The starting design was a 63-residue helical minibinder, and its target was a PH domain-containing protein from Hyphomicrobiales, or possibly one domain of it.

Target sequence: MSVRPGTERKVPEEQKMDLLERLGALHHALQLGATVEDTQAWMQALVAIRREVEADPASDRYDRETVDVMERKIAELVSEIVAGKAEPDFKPARTWVAALGAAVHRRRSAAAGNGGESGTKLN

Starting design: SFFEIKAEKEDEGIEKLEKIYGKDKIEKILNNPYSAEFWDLREKIGSIAEDIAEKIMAEKKKQ

A model of the two together, with the target as the first chain:
């Protein structure tokens, strides 16, 4: 069933954000111009992401290791921002958030039995 | 480490896909992190970066 934002009200509003939605939002937030206040939201997102990865029986060792690295890279970024570094390095954090999301997406696609069709369906 | 090299090579993966499918198409998908197409593309980027990282690690092992 569709999880597209803004299209339907069939899912209860209190249902938690999906893991991929959390990772997409976090990836979007990790950009130049972020403030010290923004880092609090990132740390809250990390807690939720780790909990969901650890609670999912389909998660594997790669997912858990990727969460560990992602958390470290975001902590390093937070330290740079709090210290007032002129150009904090957002790239490692963004890369590892994307890596986790890609792994989750790949696992879900495999579990759904999707196969055969090329993901490069370009005109 | 392998994970770090893979992460560093994601930009090369993006560039390879842009040359194959067109920069406009790739950028449009990458600018929408809320879509399923975004995660499909990220999975492909990761696979390319993984292949590159494996080659780099194999070269280092061959001293």
């Amino acid at each position: 069933m569709s999880v597209r934002p803004g299209t339907e009200r069939k899912v209860p509003e209190e249902q938690k954000m999906d893991l991929l939605e959390r990772l997409g939002a976090l990836h979007h937030a990790l950009q130049l111009g972020a403030t010290v206040e923004d880092t609090q939201a990132w740390m809250q997102a990390l807690v939720a992401i780790r909990r969901e990865v650890e609670a999912d029986p389909a998660s594997d060792r790669y997912d858990r290791e990727t969460v560990d690295v992602m958390e470290r890279k975001i902590a390093e970024l937070v330290s740079e921002i709090v210290a007032g570094k002129a150009e904090p390095d957002f790239k490692p954090a963004r890369t590892w958030v994307a890596a986790l999301g890609a792994a989750v997406h790949r696992r879900r696609s495999a579990a759904a039995g999707n196969g055969g069709e090329s993901g490069t369906k370009l005109n | 480490s392998f994970f770090e090299i893979k992460a560093e090579k994601e930009d090369e993966g993006i560039e390879k896909l842009e040359k194959i499918y067109g920069k406009d198409k790739i950028e449009k998908i990458l600018n929408n992190p809320y879509s399923a197409e975004f995660w499909d593309l990220r999975e492909k980027i990761g696979s390319i970066a993984e292949d590159i990282a494996e080659k780099i690690m194999a070269e280092k092992k061959k001293q």

All structures and binding outcomes here were computed, and none was checked by experiment.

On the binder's first helix, F3 lay against target Y62 and E65, A7 met target W96, and D11 formed a salt bridge with target K91. The binder's loop residues P33 and Y34 covered target G24, A25 and H28. From its third helix, W39 reached in among target L20, L23, A98, G101 and H105.

Each variant was made from, and compared with, the best design so far, which we'll call the parent sequence.

## Variant 1: A7→L + E10→L

We begin on the first helix, where A7 touched target W96 and E10 grazed target T95 and A99. With leucine at both positions, predicted binding was reduced. The binder could not be placed reliably, so no contacts explained why.

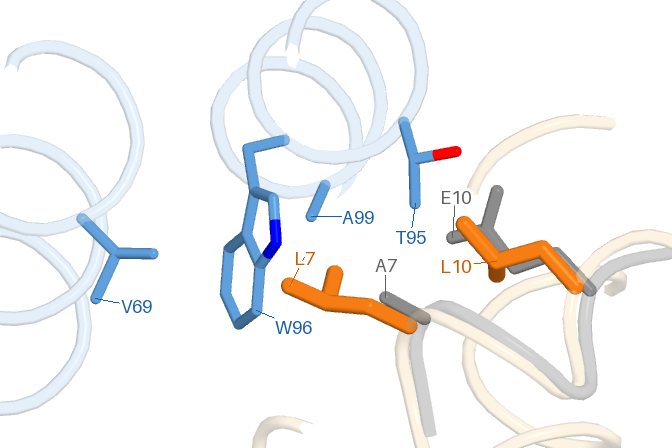
A7→L + E10→L, laid onto the parent's pose near target V69, T95, W96 and A99, with old side chains gray, new ones orange and target residues blue. Each close-up shows one of several predicted models, with close polar atoms joined by dashes; the description keeps to bonds found in a majority of the models.

## Variant 2: D11→L + R42→F

Here two charged residues became hydrophobic: D11, the partner of target K91, and R42, which rested on target A98. Predicted binding was reduced, and the pose was uncertain. Losing the salt bridge may have contributed.

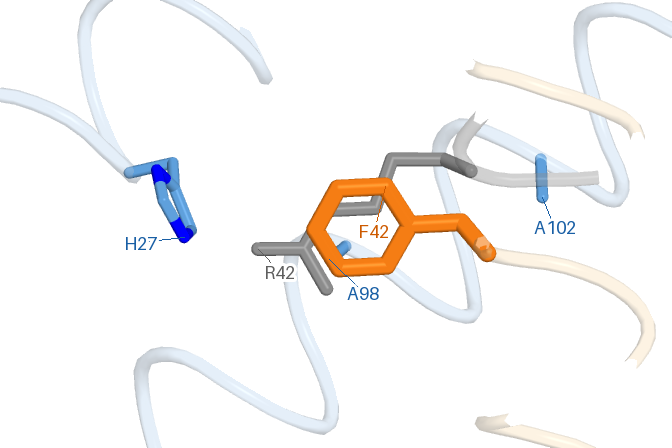
R42→F beside target H27, A98 and A102.

## Variant 3: A36→D + W39→S

A36 only brushed target H105, whereas W39 filled the space between target L20, L23 and H105. This pair reduced predicted binding. No dependable pose emerged, but serine plausibly could not replace tryptophan's broad nonpolar surface.

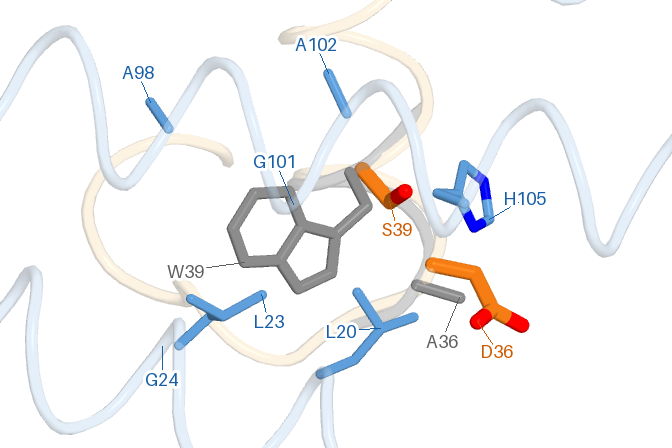
A36→D + W39→S, laid onto the parent's pose near target L20, L23, G101 and H105.

## Variant 4: P33→D + R42→W

In the loop, P33 sat against target G24 and H28, while R42 met target A98. Aspartate and tryptophan in their places left predicted binding essentially unchanged. The placement was too uncertain to show what either did.

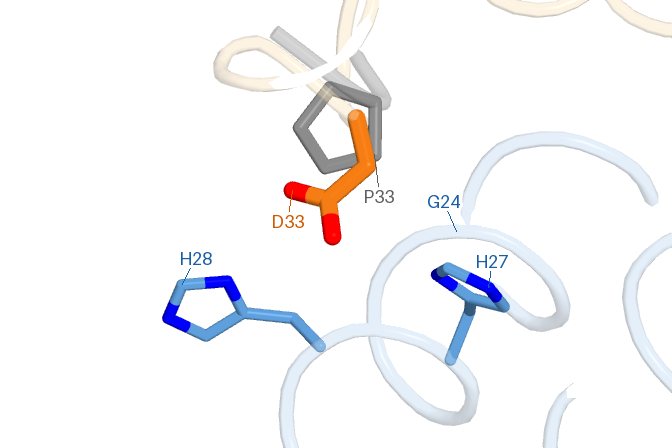
P33→D beside target G24, H27 and H28.

## Variant 5: P33→I + R42→V

The same two positions, facing target G24, H28 and A98, next received branched hydrophobic side chains. Predicted binding was reduced. Without a trustworthy pose or separate mutations, the cause stayed open.

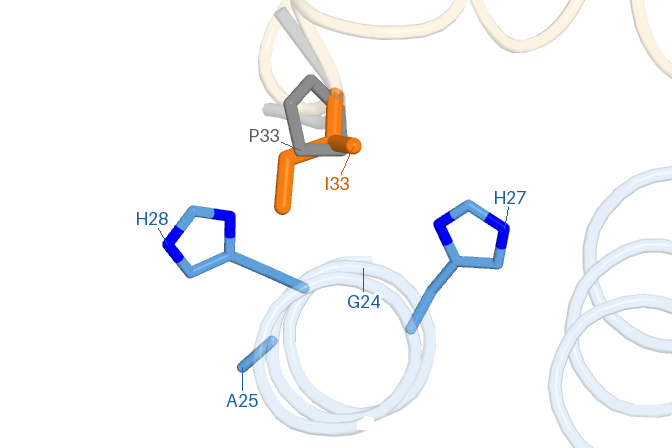
P33→I beside target G24, A25, H27 and H28.

## Variant 6: A7→E + R42→Q

A7, against target W96, became glutamate, and R42, against target A98, became glutamine. Predicted binding improved greatly, and this became the parent sequence.

E7 formed a salt bridge with target K73 and lay along P92 and W96, while Q42 kept the contact with target A98. Binder F3 also reached target V69, and binder E10 hydrogen-bonded to target T95. The new charge pair offered a likely explanation, but the two mutations arrived together and could not be credited separately.

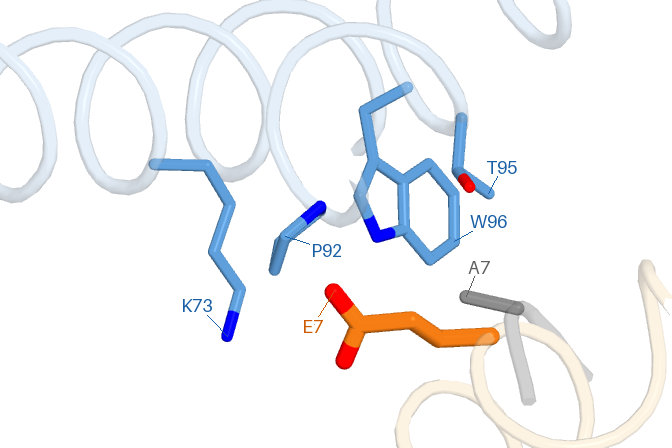
A7→E among target K73, P92, T95 and W96.

## Variant 7: E7→V

Now E7, paired with target K73, was exchanged for valine alone. That reduced predicted binding. V7 touched target K91, P92 and T95, but the salt bridge was gone, and binder F3 left target Y62 and E65. Nonpolar contact apparently could not stand in for glutamate's reach and charge.

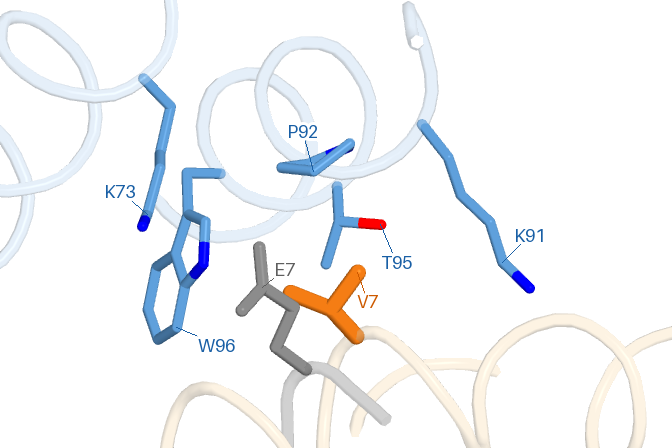
E7→V among target K73, K91, P92, T95 and W96.

## Variant 8: Q42→Y

Q42 rested on target A98. With tyrosine there, predicted binding was reduced. Y42 still met the same alanine, so the contacts gave no clear reason; perhaps the rigid ring fitted less comfortably than a flexible amide.

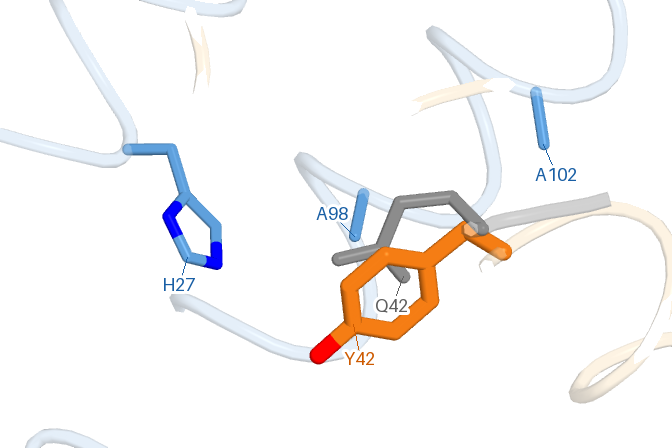
Q42→Y beside target H27, A98 and A102.

## Variant 9: K6→R

K6 hydrogen-bonded to target Y62, and the mutation kept its positive charge. Predicted binding improved, so R6 joined the parent sequence. The arginine lay against target W96, where its flat guanidinium group probably suited the aromatic ring.

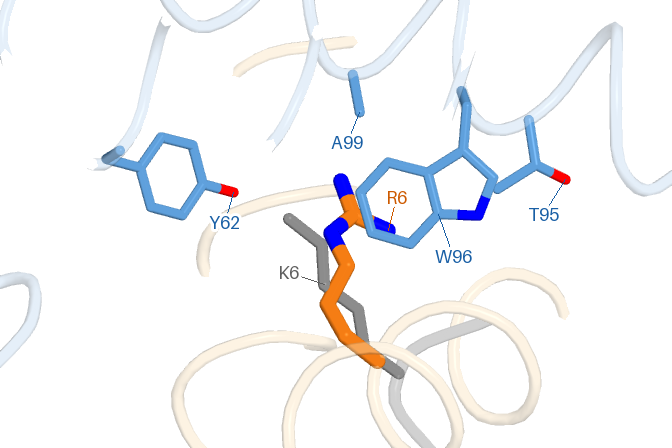
K6→R near target Y62, T95, W96 and A99.

## Variant 10: E7→A + A36→R

By now E7 both paired with target K73 and hydrogen-bonded to target W96, while A36 skimmed target H105. Replacing the two reduced predicted binding.

A7 kept only nonpolar contact with target W96, and R36 found no lasting partner. New hydrogen bonds to target H28 and Q31 evidently did not compensate. As in variant 7, losing glutamate was the likely cost, although R36 may have shared in it.

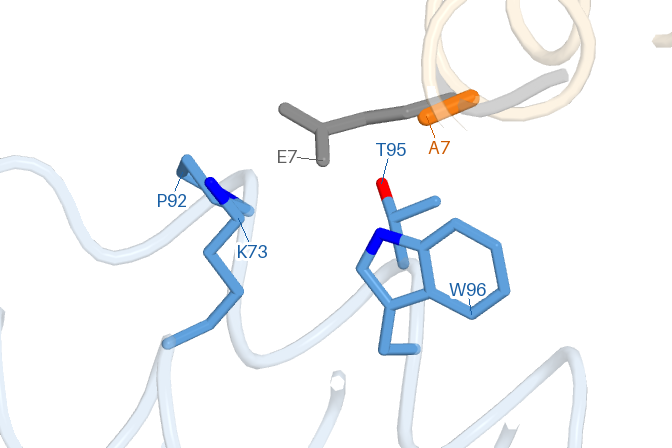
E7→A among target K73, P92, T95 and W96.

## Variant 11: R6→P

Proline took the place of the arginine lying on target W96. Predicted binding was sharply reduced. P6 made no persistent contact, and neighbouring E7 lost target K73 and W96, although binder E4 picked up that lysine. Proline lacks the backbone amide hydrogen a helix uses, so it may have distorted this stretch as well as removing a contact.

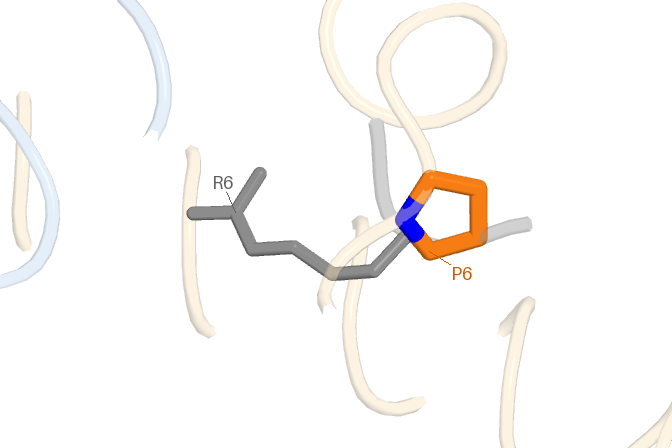
R6→P, with the old binder laid onto the new pose and no target residue near enough to draw.

## Variant 12: N31→K

On the second helix, N31 had no regular partner on the target. Lysine there made no appreciable difference to predicted binding, and the parent sequence stayed. K31 only grazed target H28 and Q31, probably too peripheral to matter, even though binder L30 and P33 gained contacts nearby.

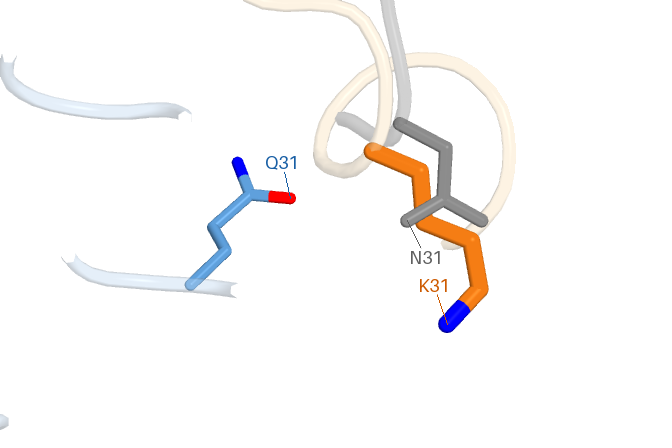
N31→K beside target Q31.

## Variant 13: R6→Q + P33→A

R6 leaned on target W96, and P33 on target G24. Mutating both brought a large reduction in predicted binding. Q6 and A33 kept those same partners, so the contacts did not explain it. Arginine's charge, proline's stiffening of the loop, or both may have been missed.

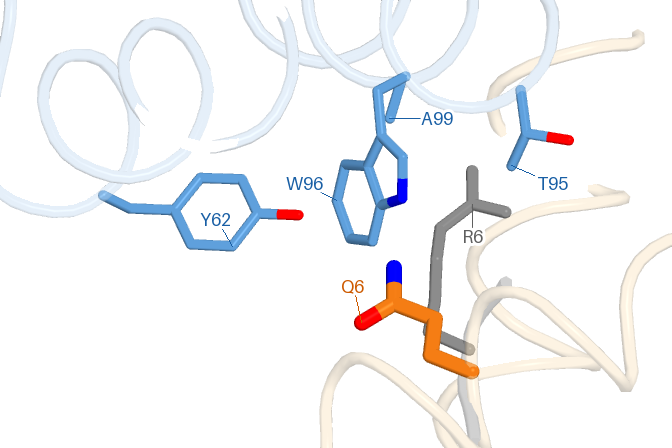
R6→Q near target Y62, T95, W96 and A99.

## Variant 14: W39→Y + E54→L

W39 nestled among target L20, L23, A98, G101 and H105, while E54 stayed clear of the interface. Predicted binding was reduced in this variant.

Y39 hydrogen-bonded to the backbone of target L20 and G24 but no longer reached L23 or A98. The smaller ring probably filled the site less well, though an indirect effect of binder L54, also without a partner, remained possible.

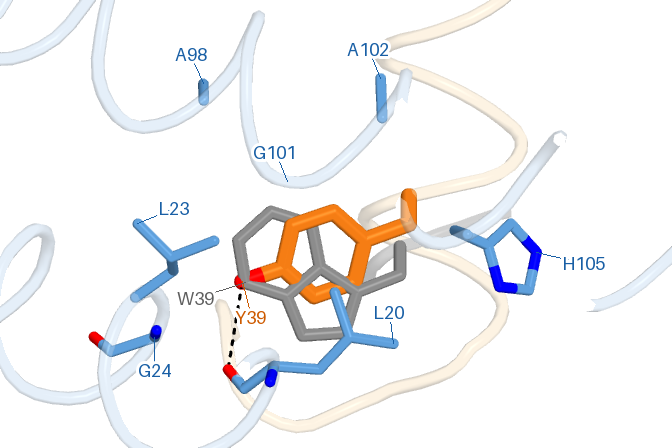
W39→Y among target L20, L23, G24, A98, G101 and H105.

## Variant 15: F2→W

Near the binder's amino terminus, F2 made glancing contact with target Y62. Enlarging the ring left predicted binding about the same, and the mutation was not kept. W2 did settle against that tyrosine, but extra contact at this edge seemed to add little.

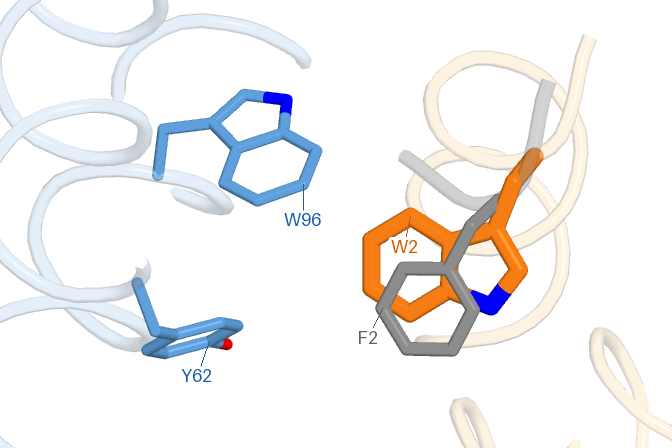
F2→W near target Y62 and W96.

## Variant 16: Q42→V

The glutamine against target A98 was next replaced by valine. This strongly reduced predicted binding, although V42 still touched that alanine. With no explanation in the contacts, one possibility was that a short, branched, nonpolar side chain suited both the helix and this site poorly.

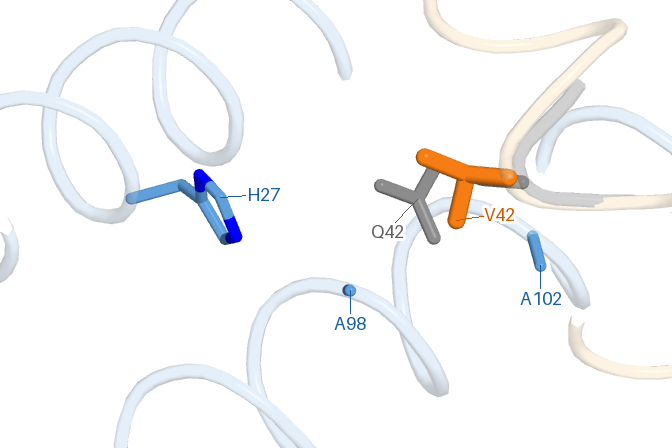
Q42→V beside target H27, A98 and A102.

## Variant 17: F3→P + N31→K

F3 spread across target Y62, E65, V69 and W96, while N31 had no stable contact. Together, proline and lysine improved predicted binding, and both were carried forward.

P3 touched only target W96, and K31 brushed target Q31. Binder E4 gained a salt bridge with target K73, while binder E7 settled against that lysine and added a backbone hydrogen bond with target K91. Since N31→K alone had been neutral, proline was the likelier cause. It is often tolerated in a helix's first turn, and its smaller size may have let the glutamates approach.

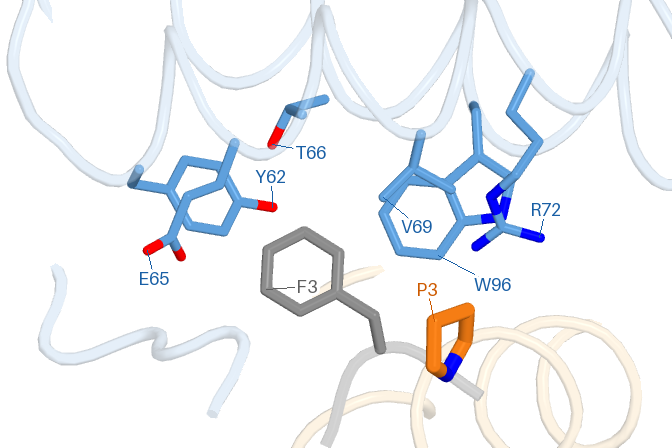
F3→P near target Y62, E65, V69, R72 and W96.

## The final design

Variant 17 was the best design overall, with predicted binding greatly improved over the start and a confidently modelled interface. It carried F3→P + K6→R + A7→E + N31→K + R42→Q.

Final sequence: SFPEIREEKEDEGIEKLEKIYGKDKIEKILKNPYSAEFWDLQEKIGSIAEDIAEKIMAEKKKQ

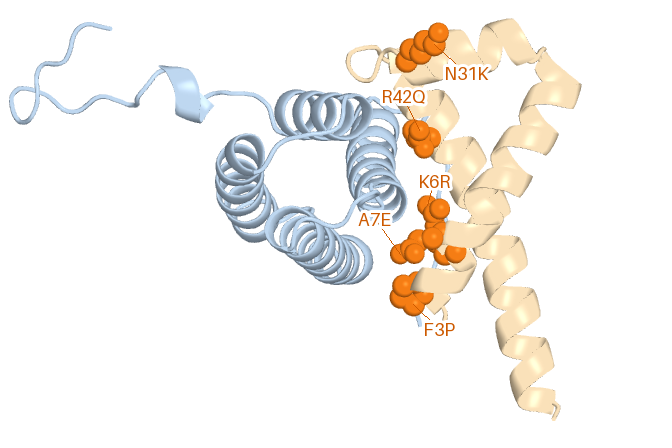
The whole final complex, with the target pale blue, the binder pale orange and side chains that differ from the start as orange spheres.

So what did this target want from a binder? Along the first helix, the predictions favored acidic side chains facing the target's basic patch. Binder E7 paired with target K73, supported by E4 at target R72 and K73, and by E10 and D11 at target K91. Beside target W96, they favored arginine at binder position 6 and, probably, a compact proline at position 3.

Across the rest of the interface, the favored design kept P33 and Y34 over target G24 and H28, the large ring of W39 against target L20, L23 and H105, and a flexible, neutral glutamine at position 42 against target A98. The mutations tried alone at binder positions 2 and 31 mattered little.

The predictions argued against nonpolar residues at position 7, proline at 6, and valine or tyrosine at 42. Less directly, through paired mutations, they also argued against shrinking W39 or giving up R6 and P33 together.